A surface that mixes charged and nonpolar groups asks two things of a binder: it must cover hydrocarbon, and it must replace the water it strips from nearby charges with polar partners of its own. The target here, a DUF2283 domain-containing protein from a marine sediment metagenome, presents such a surface, with acidic, aliphatic and aromatic side chains lying together on its strands and a lysine in an adjoining loop. The binder is an antibody Fv. Every structure and outcome described is computed, and none has been measured.

Target sequence: MIKHVEYDRKANAIYIYFSDKAVAHTKKLDDMRYIDYDSEDAIVGVELLRVNDAVITDNLPNRAEIERALANKGIRAYA

Starting Fv: VH: DVQLQESGPGLVKPSQSLSLTCSVTGYEINRIHAWSWIRQFPGNKLEWMGYIIVNDYTNFNPSLKSRFSITRDTSKNQFFLKLNSVTTEDTATYYCTRIQFGSYAMDFWGQGTSVTVSS VL: DIQLTQTTSSLSASLGDRVTISCRASQDISNKLNWYQQKPDGTVKLLIYYASKLYSGVPSRFTASGSGRDYSLAISNLEQEDIATYFCQQYYDDPLTFGGGTKLEIK

Structure prediction before any mutation:
């Protein structure tokens, strides 16, 4: 389901792409975690900030898939 | 419906500083995408000036780095350009843009504001 | 600095035509190239990113291709709204740079 993972070490940030559709609205989980949705409420992507410490994956969609993607980038995750 | 709008003086005297504001609606600037200034000279040449990102890291065109800065005020959802010691060669239309994370595509542009440097 | 050359500064074509706009980089930029449309009123829109990917909301009559140093934007079935100047932009290396632009006129 994940199409692509973009990681920028300078920005200390990761964006996980699920589709190429336009973002219509965003759910803010907290200051470090955002979920972007298209106009049909399907996931476009997940925005993760301040990832060098660790990423909280609680309440993220496709959590197991995201945790695997983060591990492949050497990013620690918490439940 | 992300929108960007430039504001500031249209006329600046040589040797003074140019200050411009970009006001952003429809998207929090304290997110992953970068915020950038572009200028277009008479004759249509475009020049990327620099960008600022979520942790206030900045990246500037080397041609400007000693005179140029970008700052932001996340509480007002605005970011700013300051260009010191201007000359007539700084006469241009100034655009603020959003730079998409990863692709460095400038997916939203302001309307542009004309700045003339003249005595 | 990576220089982008759009050798054709101006094009004239008829409604319904297909045109191709070229952009050549001073070195291989590995498809890290975007295309923009600037309308006569100054409004700028993203058309294409990563050499060939169509930005959301852009009509499918816009296509793009290329690799290495050579890239092109094609517009089929030209419409009046396509009167604009078209710029390429690279992000392979800093500073970000733009081509000189290609102005499209409809006769």
């Amino acid at each position: 389901m994940i199409k692509h993972v973009e990681y920028d070490r300078k920005a200390n940030a990761i964006y996980i792409y699920f589709s190429d559709k336009a973002v219509a609205h965003t759910k803010k989980l907290d200051d470090m975690r955002y979920i972007d949705y298209d106009s049909e409420d399907a996931i476009v992507g997940v925005e993760l900030l301040r990832v060098n410490d660790a990423v909280i994956t609680d309440n993220l969609p496709n959590r197991a898939e995201i945790e695997r993607a983060l591990a492949n980038k050497g990013i620690r995750a918490y439940a | 419906d992300v929108q960007l709008q430039e504001s500031g003086p249209g006329l600046v005297k040589p040797s003074q500083s140019l200050s411009l504001t970009c006001s952003v609606t429809g998207y929090e600037i304290n997110r992953i995408h970068a915020w950038s200034w572009i200028r277009q000279f008479p004759g249509n040449k475009l020049e990327w000036m620099g960008y600022i990102i979520v942790n206030d890291y900045t990246n500037f065109n080397p041609s400007l780095k000693s005179r140029f800065s970008i700052t932001r005020d996340t509480s007002k959802n605005q970011f700013f350009l300051k260009l010191n010691s201007v000359t007539t060669e700084d006469t241009a239309t100034y655009y603020c843009t959003r730079i998409q994370f990863g692709s460095y595509a400038m997916d939203f542009w302001g309307q542009g504001t004309s700045v003339t440097v003249s005595s | 600095d990576i220089q982008l050359t759009q050798t054709t500064s101006s094009l004239s074509a008829s409604l319904g035509d297909r045109v191709t706009i070229s952009c050549r980089a001073s070195q291989d930029i590995s498809n890290k190239l975007n295309w923009y449309q600037q309308k006569p009123d100054g409004t700028v829109k993203l058309l294409i990113y990563y050499a060939s990917k169509l930005y959301s909301g852009v009509p499918s009559r816009f296509t793009a291709s290329g690799s290495g140093r050579d890239y092109s934007l094609a517009i089929s079935n030209l419409e009046q709204e396509d009167i604009a100047t078209y710029f390429c932009q690279q992000y392979y290396d800093d500073p970000l740079t733009f081509g000189g632009g290609t102005k499209l006129e409809i006769k």

Residues are numbered sequentially along each chain. The prefixes H: and L: mark the binder's heavy and light chains, and target residues have no prefix. Each design is made from the running best, initially the starting Fv, and compared with it.

The first design carries H:F101V in CDR-H3, and predicted affinity falls. The phenylalanine lies against E6, D8, A13 and Y15. Valine gives up this packing and makes a backbone hydrogen bond to Y17, while CDR-H2 gains contact with K10 and A11 and H:I32 loses L49. A small branched side chain probably cannot cover the surface that the ring spans.

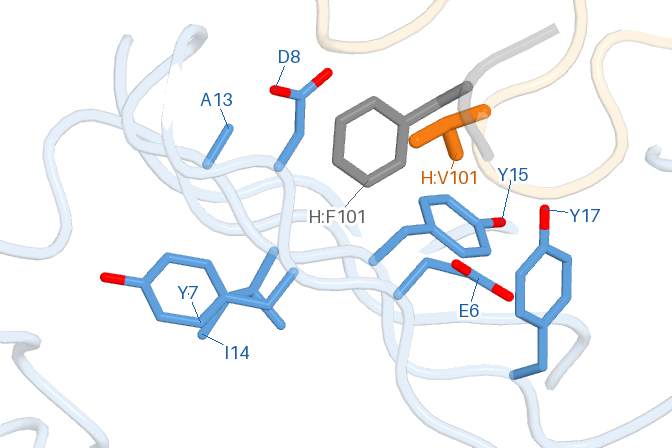
H:F101V near E6, D8, A13, Y15 and Y17, with the old side chain in gray, the new one in orange and target residues in blue. Throughout, dashed lines are the polar contacts of just the one model drawn; only those that persist from model to model count as bonds in the text.

With L:S56W in CDR-L2, predicted affinity is essentially unchanged. Serine only grazes A22, whereas tryptophan rests against it. Covering this small loop residue apparently adds little, and the serine stays.

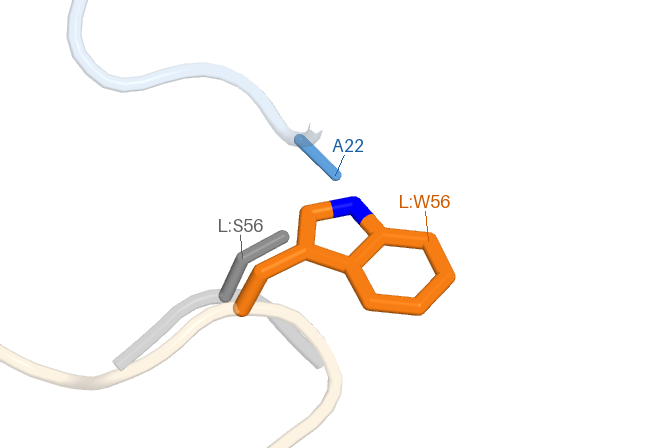
L:S56W beside A22.

Combining L:K32E in CDR-L1 with L:Y92N in CDR-L3 lowers predicted affinity. Neither position holds a steady contact with the target before or after, so contacts do not explain the loss. Reversing a charge could be unfavorable near an acidic surface, but the two mutations are not separated.

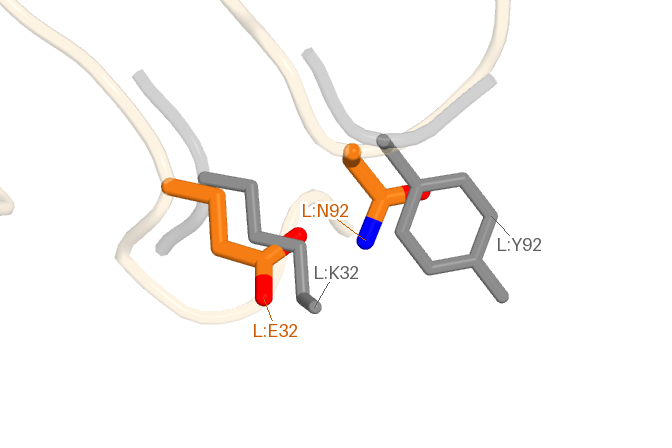
L:K32E and L:Y92N, with no target residue close enough to draw.

When H:R31T in CDR-H1 is paired with H:F101N, predicted affinity falls sharply. The arginine forms salt bridges with D36 and E47 and leans on Y34. Short, neutral threonine is ill suited to that role, as is polar asparagine to replacing an aromatic ring. The complex can no longer be modelled with confidence, and either mutation could be responsible.

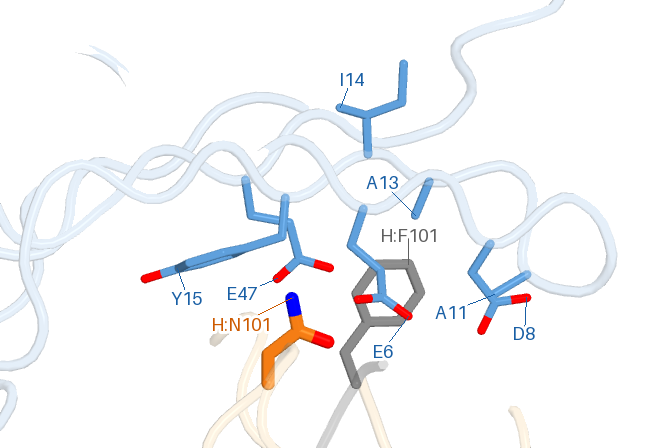
H:F101N, shown with E6, D8, A13, Y15 and E47.

H:R31W alone also brings a large fall in predicted affinity. No reliable binding arrangement emerges. Tryptophan offers ample surface but no positive charge for D36 and E47, which suggests that bulk cannot replace arginine's combination of charge and flexible reach.

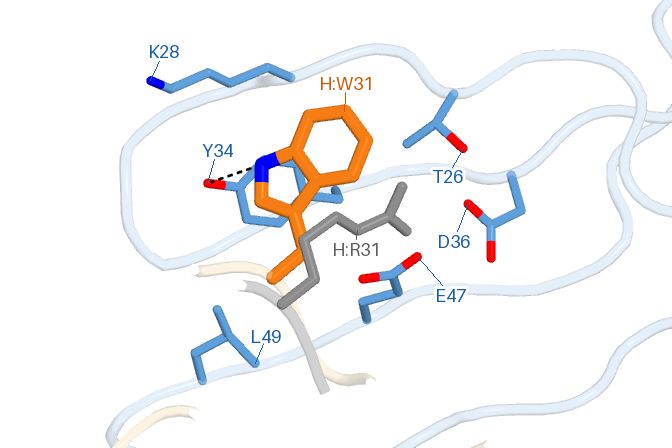
H:R31W among T26, K28, Y34, D36, E47 and L49.

Predicted affinity drops steeply with H:N30T and H:F101I together. Position H:30, in CDR-H1, just brushes Y34 and L49 with either side chain. Isoleucine at H:101 keeps E6 and D8 but loses A13 and Y15, while H:V54 gains A11. The lost ring is a plausible cause, as with valine, although the threonine may contribute.

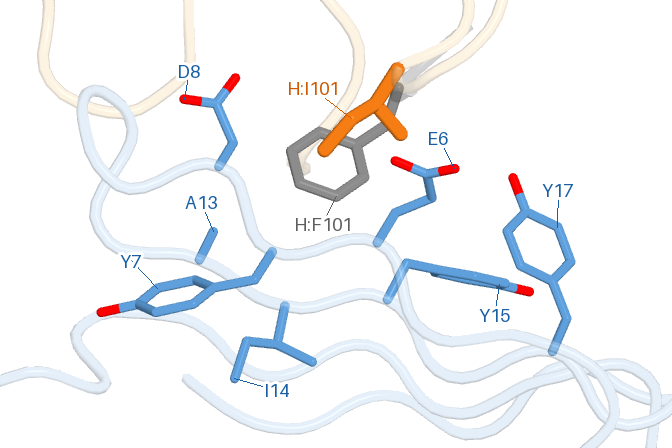
H:F101I near E6, D8, A13 and Y15.

The next design combines H:I32H in CDR-H1 with H:N55E in CDR-H2, and predicted affinity falls a long way. Isoleucine packs against A13, I14, E47 and L49, and its backbone hydrogen-bonds to E47. Histidine keeps that bond, adds another to E47 and touches Y15, but leaves the aliphatic residues. At H:55, a hydrogen bond to the K10 backbone gives way to a salt bridge with R50. The new polar contacts seem not to repay what the pair gives up.

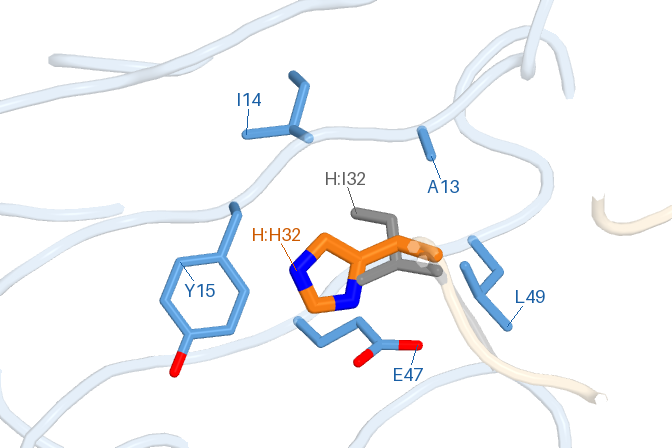
H:I32H among A13, I14, Y15, E47 and L49.

For H:F101L with L:S56N, the result is a large fall in predicted affinity. The Fv's placement becomes uncertain, so no new contacts can be assigned. Since L:56 scarcely reaches A22 and tolerates tryptophan, the likelier cause is that leucine lacks phenylalanine's broad, flat face, though this design cannot establish it.

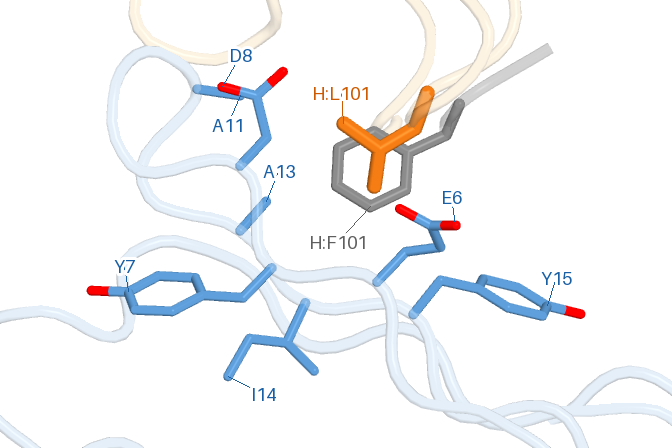
H:F101L near E6, D8, A13 and Y15.

Predicted affinity falls with H:I32V as well. Valine retains the backbone hydrogen bond and the packing at E47, but no longer reaches A13, I14 or L49. It is just one carbon smaller than isoleucine, so the fit to this nonpolar patch appears to be close.

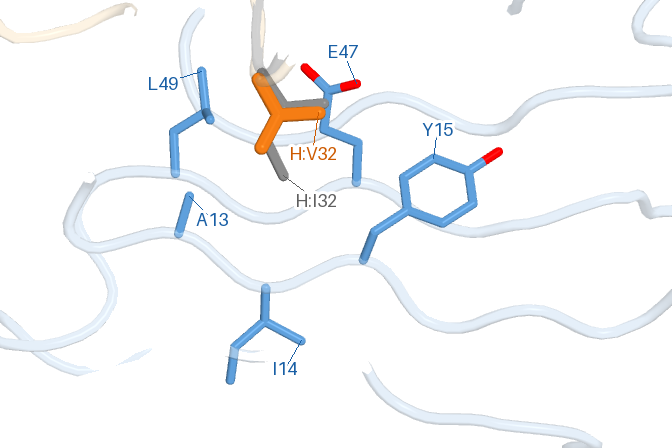
H:I32V with A13, I14, Y15, E47 and L49.

Enlarging the same residue through H:I32Y sends predicted affinity far down. The complex has no dependable modelled structure. A rigid phenol ring is probably too large for the space that isoleucine fills among A13, E47 and L49.

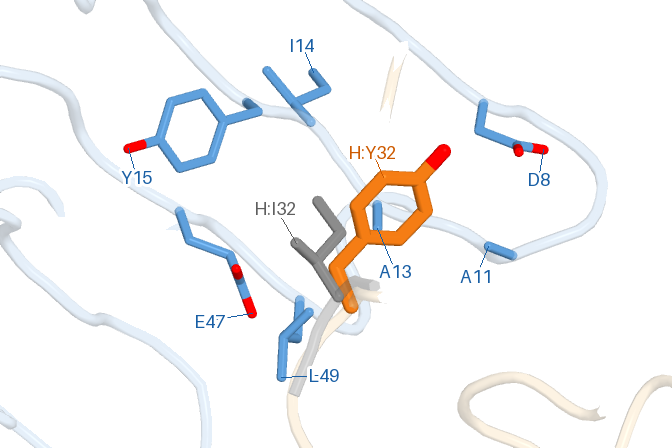
H:I32Y near A13, I14, Y15, E47 and L49.

The framework mutation L:Y49F leaves predicted affinity about where it was. Neither ring makes a lasting contact with the target, and the hydroxyl seems dispensable. The starting Fv remains the running best.

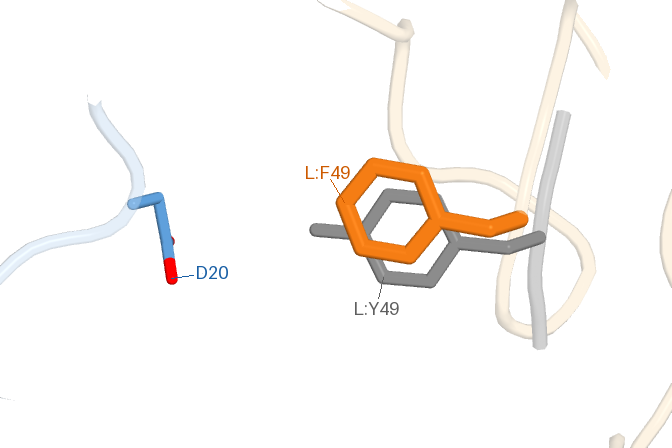
L:Y49F near D20.

With H:D56G in CDR-H2 and H:I99L in CDR-H3, predicted affinity rises. Neither position steadily touches the target in either form, so the contacts offer no explanation. Glycine removes a negative charge and frees the backbone, while leucine may alter how CDR-H3 is supported, but their effects cannot be told apart. Both mutations enter the running best.

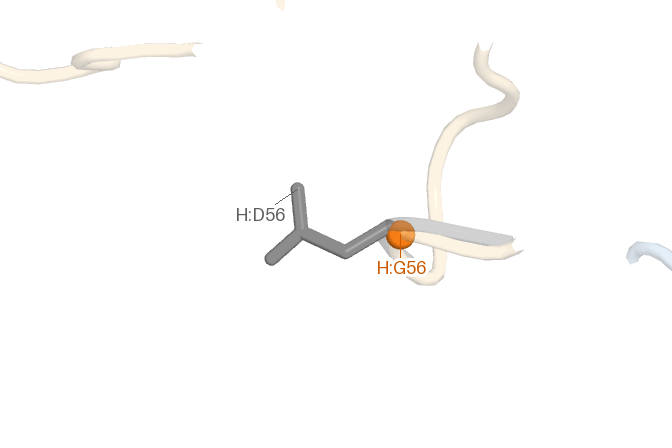
H:D56G, with no target residue close enough to draw.

Adding H:A34G in CDR-H1 raises predicted affinity again. This residue also has no persistent target contact before or after. Removing its methyl group may let the loop carrying H:R31 and H:I32 settle more comfortably, although that is conjecture. The glycine is carried forward.

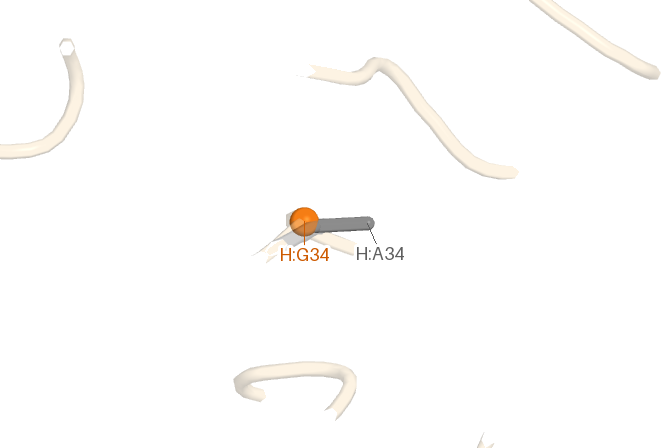
H:A34G, with no target residue within drawing range.

H:I53R in CDR-H2 causes predicted affinity to fall. Isoleucine packs on A11, whereas arginine forms a salt bridge with D8, and H:Y57 gains a hydrogen bond to K10. The cost of desolvating the charges and losing the nonpolar contact may outweigh these gains.

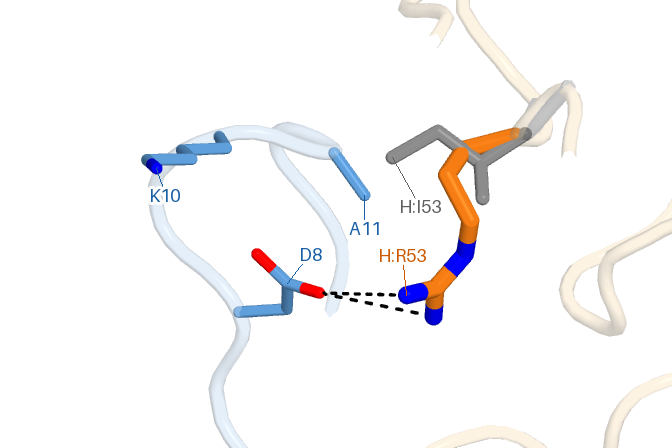
H:I53R beside D8, K10 and A11.

Introducing H:R31L together with H:G102K in CDR-H3 lowers predicted affinity greatly. Leucine still meets Y34 but loses the salt bridges to D36 and E47. Lysine packs against E6 and D8, where glycine hardly reached E6, yet forms no salt bridge. Elsewhere, H:Y27 gains a hydrogen bond to E47, H:I32 gains I14, and H:E28 loses its bond to Y34. The missing arginine is a likely cause, in line with the other substitutions at H:31, but the lysine may share the blame.

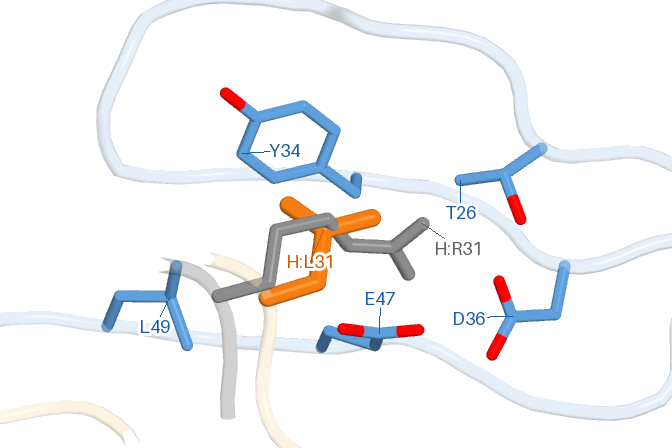
H:R31L among T26, Y34, D36, E47 and L49.

Predicted affinity falls heavily with H:I32S. In the running best, isoleucine packs against A13, Y15, E47 and L49. Serine keeps the backbone bond and adds a further hydrogen bond to E47, but touches none of the others. As with histidine, extra polar bonding appears to be a poor substitute for nonpolar fit.

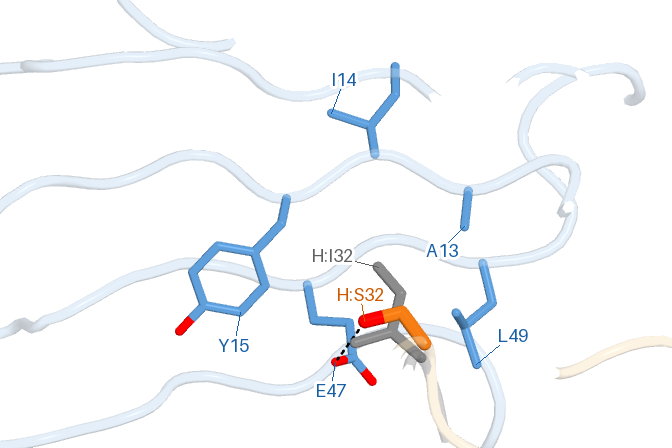
H:I32S with A13, I14, Y15, E47 and L49.

L:Y91S in CDR-L3 produces a rise in predicted affinity. Neither side chain holds a steady target contact, but the heavy chain's contacts shift: H:R31 now packs on T26, H:I53 on K10 and H:Y104 on D8, while H:E28 loses its hydrogen bond to Y34. Removing the ring may give the heavy-chain loops room to seat more closely. The serine joins the running best.

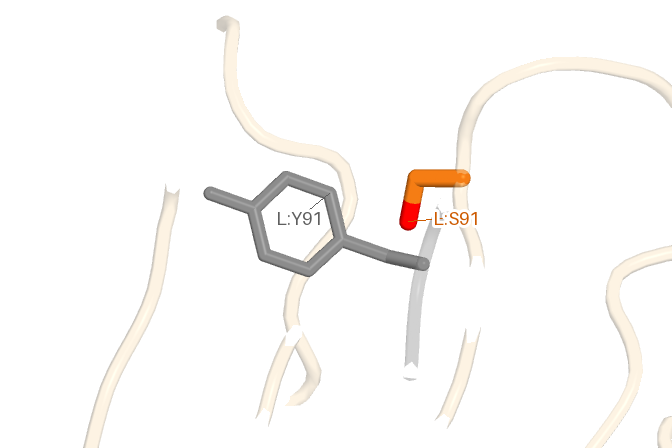
L:Y91S, with no target residue near enough to show.

With H:N55W, predicted affinity falls. Asparagine hydrogen-bonds to the K10 backbone and packs on A11. Tryptophan instead bonds to the A11 backbone and spreads over M32, L49 and R50, while H:R31 loses contact with T26. Like glutamate before it, tryptophan gives up the K10 bond, suggesting that a compact amide suits this loop better than a larger residue reaching elsewhere.

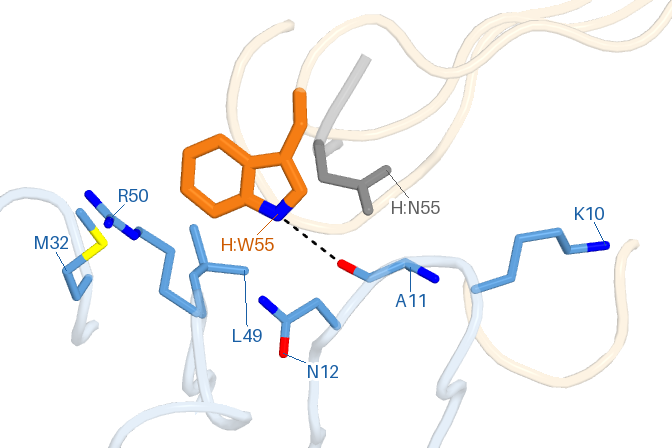
H:N55W near K10, A11, M32, L49 and R50.

The best design overall therefore carries H:A34G, H:D56G, H:I99L and L:Y91S. Its predicted affinity is far above that of the starting Fv, and its interface is modelled with confidence.

Final Fv: VH: DVQLQESGPGLVKPSQSLSLTCSVTGYEINRIHGWSWIRQFPGNKLEWMGYIIVNGYTNFNPSLKSRFSITRDTSKNQFFLKLNSVTTEDTATYYCTRLQFGSYAMDFWGQGTSVTVSS VL: DIQLTQTTSSLSASLGDRVTISCRASQDISNKLNWYQQKPDGTVKLLIYYASKLYSGVPSRFTASGSGRDYSLAISNLEQEDIATYFCQQSYDDPLTFGGGTKLEIK

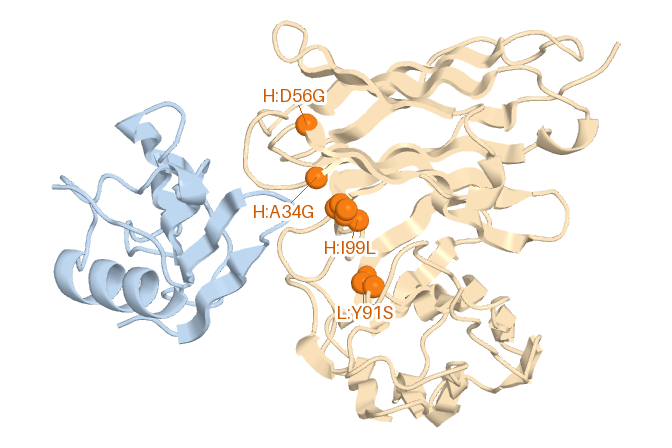
The final complex, with the target in pale blue, the binder in pale orange and side chains that differ from the start as orange spheres.

The predictions favor an interface carried by H:R31, H:I32 and H:F101. Position H:31 needs a long, positively charged side chain that pairs with D36 and E47 while lying against Y34 and T26. Position H:32 needs an aliphatic side chain of isoleucine's size against A13, Y15 and L49, with its backbone bonded to E47. Position H:101 is best served by a flat aromatic ring across E6, D8, A13, I14 and Y15. At the K10 and A11 loop, nonpolar H:I53 and the small amide of H:N55 are preferred. The final model also has hydrogen bonds from H:Y51 to K10, H:Y104 to D8 and L:Y50 to E6, whose importance is untested.

The predicted gains come from positions without steady target contacts, mostly through smaller side chains that may help the existing contacts settle. The predictions argue against removing the charge at H:31, resizing H:32 or making it polar, replacing the ring at H:101, and trading a well-fitted contact for a new salt bridge or for added bulk.